The target is class I hydrophobin 7 from Pleurotus ostreatus: SPLQVRTSDKCNTGTVHCCNSMKKSDSADISKIASLLQLDVKGVVGDVGLQCSPLVSLVGGGSKCSGQTVCCDQTKFNGLVNIGCSPINVGL

The starting binder is a nanobody, numbered sequentially along its chain: QLQLVESGGGLVQAGGSLRLSCTASGSAYVMGWFRQGPGKEREFVAVISRSSHSAYYVDSVKGRFTISRDNAKNTLYLQMNSLKSEDTAVYYCAAPPPGTRGYLYWGKGTRVTVSS

Predicted complex (target, then binder):
Amino acid sequence: SPLQVRTSDKCNTGTVHCCNSMKKSDSADISKIASLLQLDVKGVVGDVGLQCSPLVSLVGGGSKCSGQTVCCDQTKFNGLVNIGCSPINVGL
Amino acid sequence: QLQLVESGGGLVQAGGSLRLSCTASGSAYVMGWFRQGPGKEREFVAVISRSSHSAYYVDSVKGRFTISRDNAKNTLYLQMNSLKSEDTAVYYCAAPPPGTRGYLYWGKGTRVTVSS
């Protein structure tokens, strides 16, 4: 559903997330958790974000992120695994 | 509807141990534990496969927590040893509803408080 709060301007694709960790899609950790969750991460461009929450811009800069702020294409398992993640750059 | 009921939470001193249980109303190919500490967002703790019993843990609990499951009883366990104050949280059992991937149900949670 396209019901959204506007943080999409900071991402060329996907939406802004706050992730506890970022790992390469071909890392042992990602291979293990993807196998356990029966997720296909083959051919994924970008990093995989673990334990991410959407950063909903409710204010002009109010949301705090104690982890890494990134753009992610897909969210799986309620934010446990987020696919196609890349660094966010303000103004890009 | 998948139902998940956690138990085993309580008050424990730092360095102590607790064992959490979660009874599921049906079989799930994967089950896991999440937790939410005071003023923090929910974080992943551990997940285990039904078929292989292979497990994956968040780094902060490796070596201290052990996830296991009894498939005959549809029951998930979390053995928590060497508990620290930062382990204080509501612990949620999680599993995908039957026939789904990419989505998790949570139970109501069980509270664990680790005092110093």

All structures and outcomes here are computed predictions, with no affinity measurements behind them.

Step 1. What happens if we change the binder's Tyr29 to Phe in CDR1, and Arg101 to Asp, Tyr103 to Asp and Leu104 to Ser in CDR3?

Result: The set is predicted to be neutral, so the starting design remains the parent. Phe29 still rests against target Leu37 and Gln38 but, lacking a hydroxyl, loses the hydrogen bond to Leu37's backbone. Asp101 trades arginine's hydrogen bond to target Gln38 for a salt bridge with Lys76. Ser104 only grazes target Phe77, which binder Phe34 and Val47 now engage. Gains and losses may simply cancel.

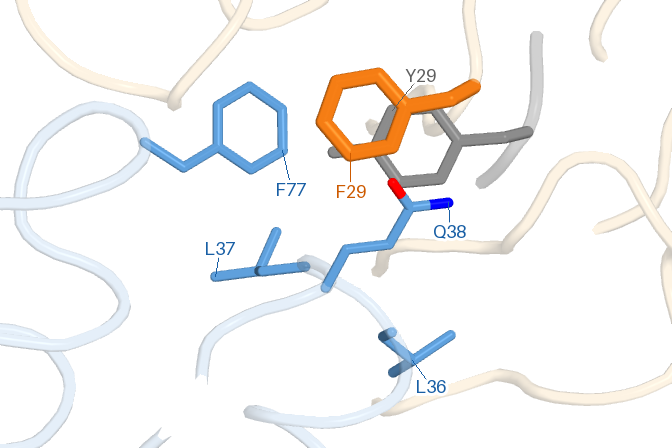
Tyr29 to Phe, old side chain gray and new orange, with target Leu36, Leu37, Gln38 and Phe77 in blue. Dashes in these pictures mark polar contacts in a single prediction; only those that persist from model to model count as bonds in the text.

Step 2. What about Pro98 to Thr, Gly99 to Pro and Arg101 to Ser, all in the binder's CDR3?

Result: This design is predicted to bind more tightly and becomes the parent. None of the new residues touches the target steadily, and the hydrogen bond to target Gln38 is gone, so their own contacts do not explain the gain. The binder does shift, bringing its framework Phe34 against target Phe77 and Asn78, and its Val47 against target Leu36. Moving the proline may reshape the loop and let the framework settle better.

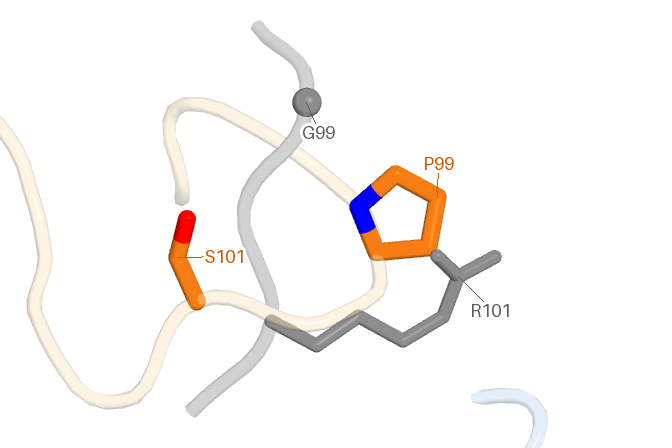
Arg101 to Ser and Gly99 to Pro, with the old binder overlaid on the new pose.

Step 3. How does the binder respond to Tyr29 to Phe, Ser54 to Leu in CDR2, and Pro96 to Asp and Leu104 to His in CDR3?

Result: It is predicted to bind far more weakly, and the parent stays. No reliable bound arrangement emerges, leaving only the old contacts to reason from. Binder Pro96 and Leu104 both lay against target Phe77, and a charged aspartate and a polar histidine are plausibly poor neighbours for that nonpolar ring.

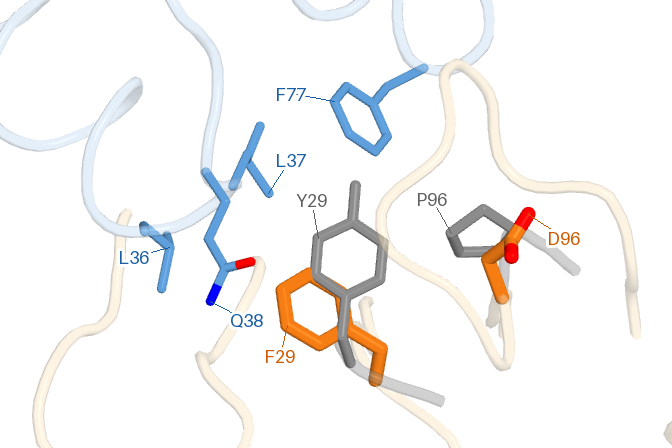
Tyr29 to Phe and Pro96 to Asp, with target Leu36, Leu37, Gln38 and Phe77.

Step 4. Suppose the binder takes Ala55 to Thr in CDR2, with Tyr103 to Glu and Leu104 to His. Which way does it go?

Result: The combination is predicted to be deleterious and is dropped. His104 hydrogen-bonds to target Asn78 but gives up leucine's contact with Phe77. Thr55 makes a backbone hydrogen bond to target Lys32, while Glu103 finds no steady partner. Elsewhere, binder Tyr29 loses its hydrogen bond and Tyr56 leaves target Leu80. The new bonds, even with some added packing, apparently do not repay these losses.

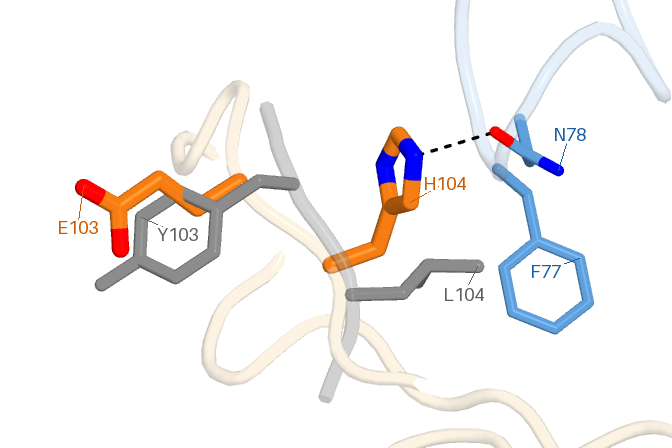
Leu104 to His and Tyr103 to Glu, with target Phe77 and Asn78.

Step 5. What do you expect from the binder mutations Tyr29 to Phe, Ser54 to Leu, Ala55 to Thr and Pro96 to Leu?

Result: Much weaker binding is predicted, with no trustworthy model of the complex, so we keep the parent. Leucine preserves the nonpolar character of Pro96 beside target Phe77, so added charge cannot be the cause this time. Size or loop shape could matter at position 96, though the mutation is not tested alone.

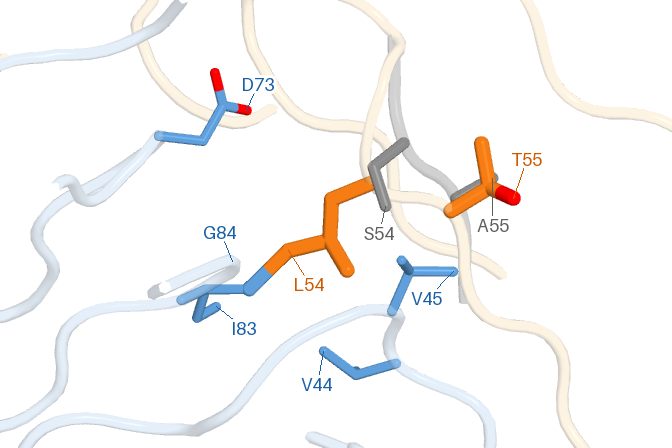
Ser54 to Leu and Ala55 to Thr, the old binder overlaid on the new pose, with target Val44, Val45, Asp73, Ile83 and Gly84.

Step 6. And if the binder's Tyr29 to Phe and Ser54 to Leu come with Leu104 to Thr?

Result: The trio is predicted to be beneficial and is carried forward. Serine at 54 hardly reached target Leu36, whereas leucine packs against it, a natural pairing on this hydrophobic stretch of helix. Phe29 retains contact with target Leu37 and Gln38. Thr104 stays against target Phe77, perhaps through its methyl group, and binder Ala94 joins it there. Since Phe29 and Leu54 also appear in steps 3 and 5, suspicion for those losses falls on their companions, which both times include a replacement of Pro96.

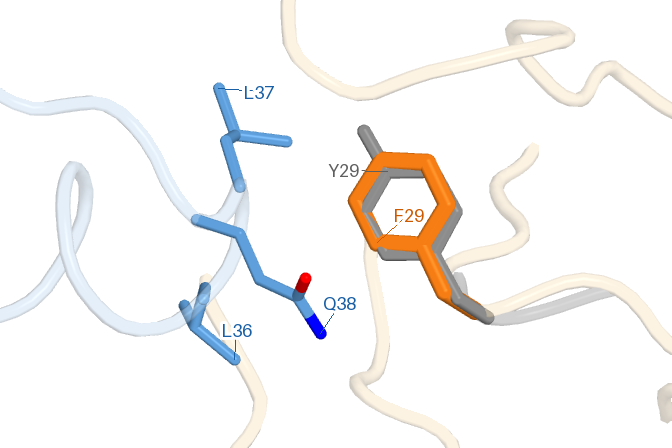
Tyr29 to Phe, with target Leu36, Leu37 and Gln38.

Step 7. What follows from Ala28 to Thr, Ala55 to Thr, Pro96 to Asn and Gly102 to Ser, spread over the binder's three CDRs?

Result: Tighter binding is predicted, and this becomes the parent. Asn96 keeps the contact with target Phe77, so proline is not essential there. Thr55 only brushes the target helix, and Thr28 and Ser102 make no lasting contact. The new contacts lie elsewhere: binder Val30 reaches target Phe77, Leu54 adds target Ser35, and Tyr56 hydrogen-bonds to target Asp29. The benefit looks indirect, and no single mutation can claim it.

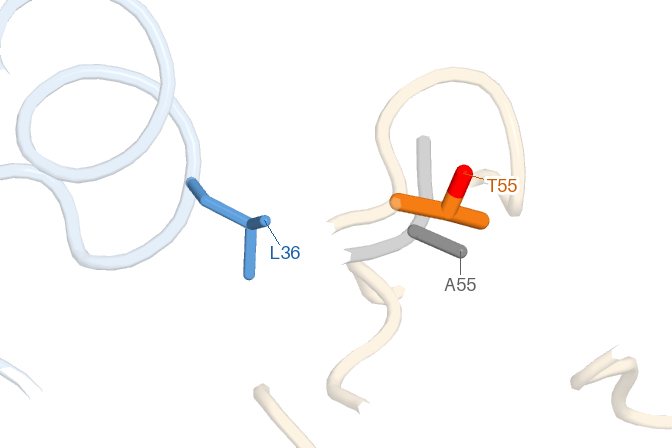
Ala55 to Thr, with target Leu36.

Step 8. How about the binder's Phe29 to Ser, plus Ile48 to Trp, Ser49 to Val and Tyr56 to Met in and beside CDR2?

Result: These are predicted to be strongly deleterious and are discarded. The binder cannot be placed with confidence. In the parent, Phe29 covers target Leu37 and Gln38, while Tyr56 spans target Asp29, Lys32, Ile33 and Leu80. Removing both rings probably sacrifices much of that packing, and a bulky Trp48 might disturb the nanobody's own fold.

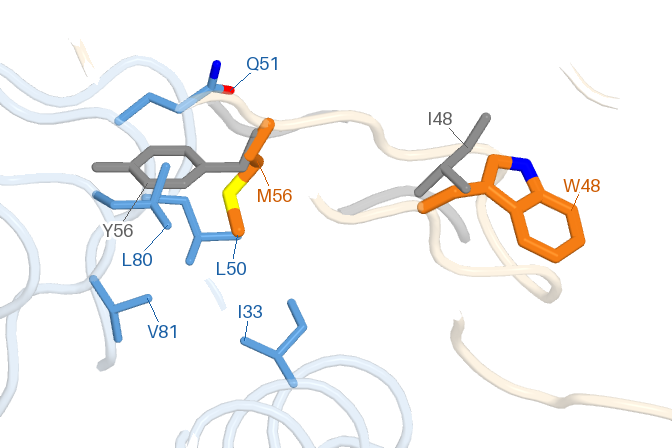
Tyr56 to Met and Ile48 to Trp, the old binder overlaid on the new pose, with target Ile33, Leu50, Gln51, Leu80 and Val81.

Step 9. What if the binder gets Val47 to Tyr, Tyr56 to Leu, Ala94 to Leu and Asn96 to Phe?

Result: The variant is predicted to bind far more weakly, and the parent stands. There is no dependable pose, but binder Val47, Ala94 and Asn96 all bordered target Phe77, so enlarging them together may fill the space its ring needs. Leu56 also lacks the hydroxyl to bond with target Asp29.

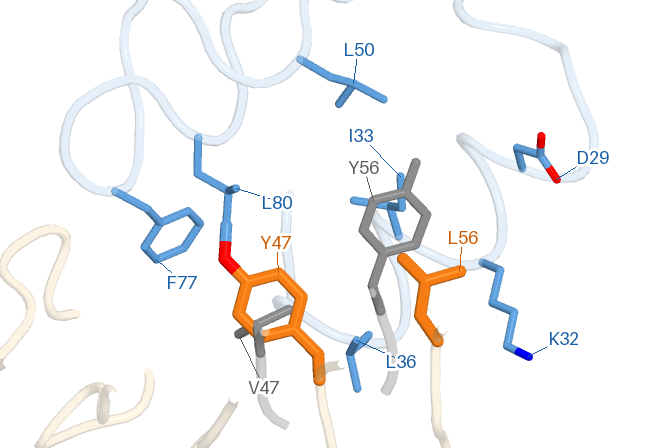
Tyr56 to Leu and Val47 to Tyr, with target residues including Asp29, Leu36, Phe77 and Leu80.

Step 10. Where do Ser49 to Ile, Ala94 to Tyr and Thr104 to Phe take the binder?

Result: Predicted binding is much weaker, with no convincing complex, and none is kept. Each mutation enlarges a small residue already touching the target, Ser49 at target Leu36 and the other two at target Phe77. Hydrophobic side chains suit those partners chemically, but there may be no room for them.

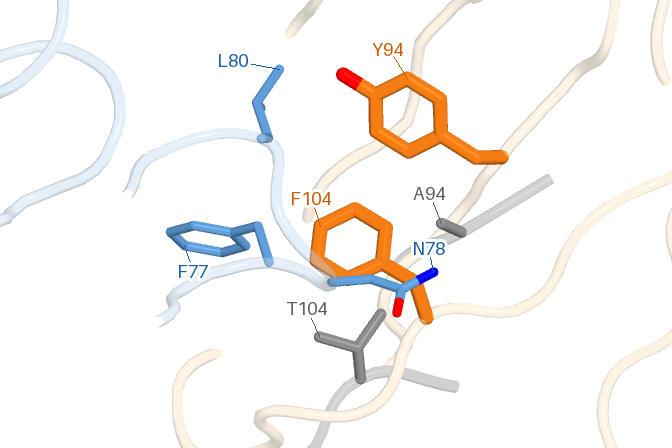
Thr104 to Phe and Ala94 to Tyr, with target Phe77, Asn78 and Leu80.

Step 11. Consider Val47 to Met, Ser49 to Val, Thr55 to Tyr and Thr104 to Leu in the binder. What is your guess?

Result: The set is predicted to be highly deleterious, leaving the parent in place. How it would dock is unresolved. Leu104 was accommodated in earlier parents, making it a less likely culprit. Val47 fitted among target Leu36, Phe77 and Leu80, where a longer methionine could clash, and Val49 or Tyr55 could crowd the target helix.

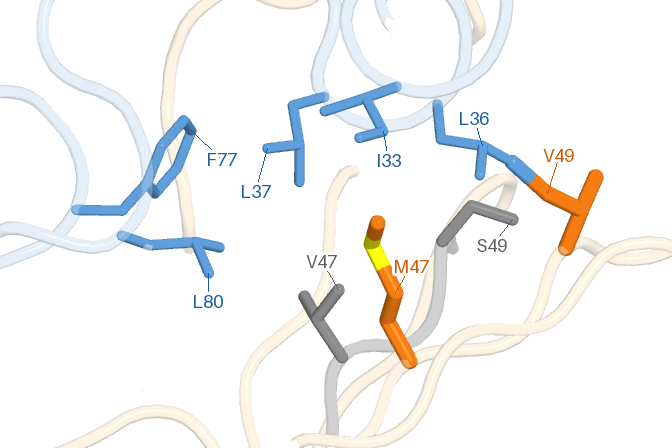
Val47 to Met and Ser49 to Val, with target Ile33, Leu36, Leu37, Phe77 and Leu80.

Step 12. What comes of Phe29 to Gln, Val30 to Phe and Met31 to Val in the binder's CDR1, along with Leu54 to Ile?

Result: This design is predicted to bind much more weakly and is set aside. With no credible pose, the cause is uncertain. Gln29 puts a polar group where a ring met target Leu37, Phe30 adds bulk between target Leu37 and Phe77, and Ile54 alters the shape that fitted target Ser35 and Leu36.

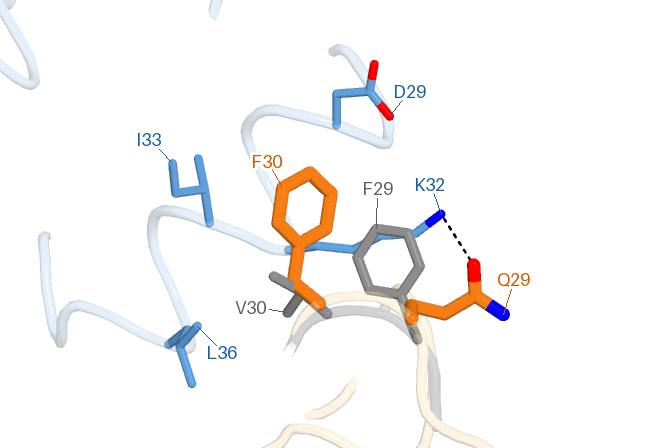
Val30 to Phe and Phe29 to Gln, the old binder overlaid on the new pose, with target Asp29, Lys32, Ile33 and Leu36.

Step 13. How does the binder fare with Ser49 to Ile, Thr55 to Glu and Tyr56 to Thr?

Result: A strongly deleterious effect is predicted, so the parent is retained. Glu55 might in principle pair with target Lys32, but no reliable structure supports that. Thr56 is probably too short to reach all of tyrosine's partners, and Ile49 again adds bulk beside target Leu36.

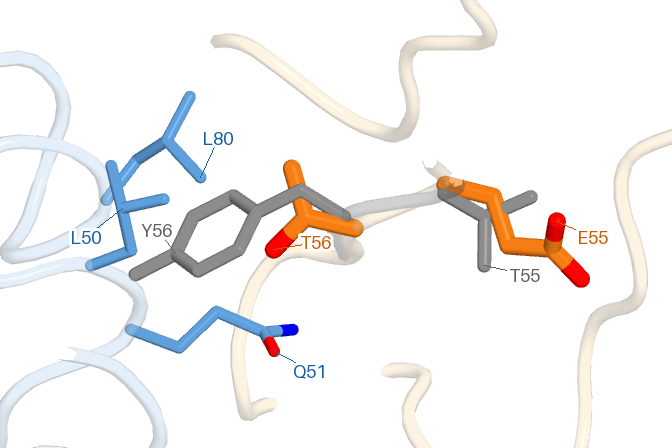
Tyr56 to Thr and Thr55 to Glu, the old binder overlaid on the new pose, with target Leu50, Gln51 and Leu80.

Step 14. What about the binder's Val30 to Ile, Met31 to Ile and Ile48 to Val?

Result: The variant is predicted to bind more weakly and is not adopted. Ile30 keeps target Leu37 and Phe77 and adds Leu36, while binder positions 31 and 48 remain marginal contacts. Binder Val47, however, loses target Leu80. Even conservative mutations may unsettle a close fit.

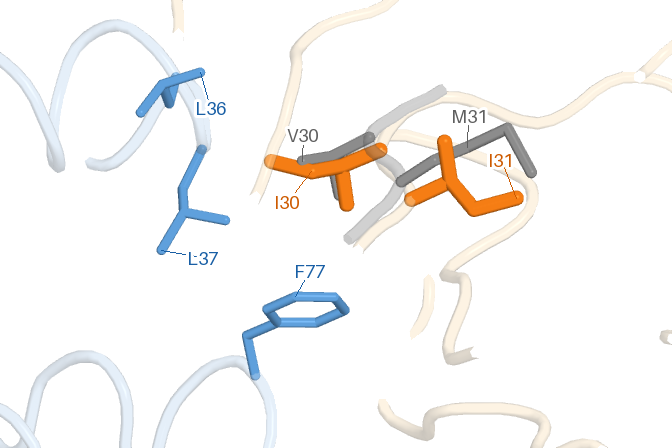
Val30 to Ile and Met31 to Ile, with target Leu36, Leu37 and Phe77.

The best design is the one from step 7, which combines the mutations of steps 2, 6 and 7. It is predicted to bind far more tightly than the start, with moderate confidence in the modelled interface.

Its sequence is: QLQLVESGGGLVQAGGSLRLSCTASGSTFVMGWFRQGPGKEREFVAVISRSSHLTYYVDSVKGRFTISRDNAKNTLYLQMNSLKSEDTAVYYCAANPTPTSSYTYWGKGTRVTVSS

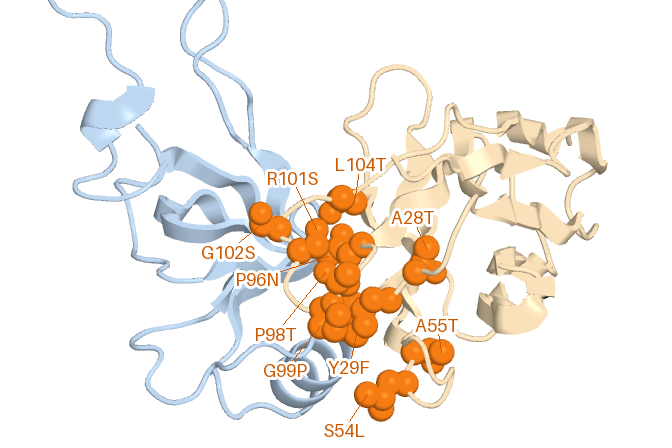
The final complex, target pale blue and binder pale orange, with side chains that differ from the start as orange spheres.

So what does this target want? The predictions favor surrounding its Phe77 with compact binder side chains, Val30, Val47, Ala94, Asn96 and Thr104, alongside the ring of Phe34. Along the target's helix, they favor an aromatic Phe29 against target Leu37, a small Ser49 and a hydrophobic Leu54 against target Leu36, and Tyr56 for broad packing and a hydrogen bond to target Asp29. Framework aromatics complete the interface, with binder Phe44 on target Gln51 and Leu80, and Trp106 on target Asn78.

The predictions disfavor sets that add bulk or charge around target Phe77, enlarge binder Ser49 or replace binder Tyr56. Because the mutations always come in groups, these preferences are inferences, but they point toward a close, largely nonpolar fit with little room to spare.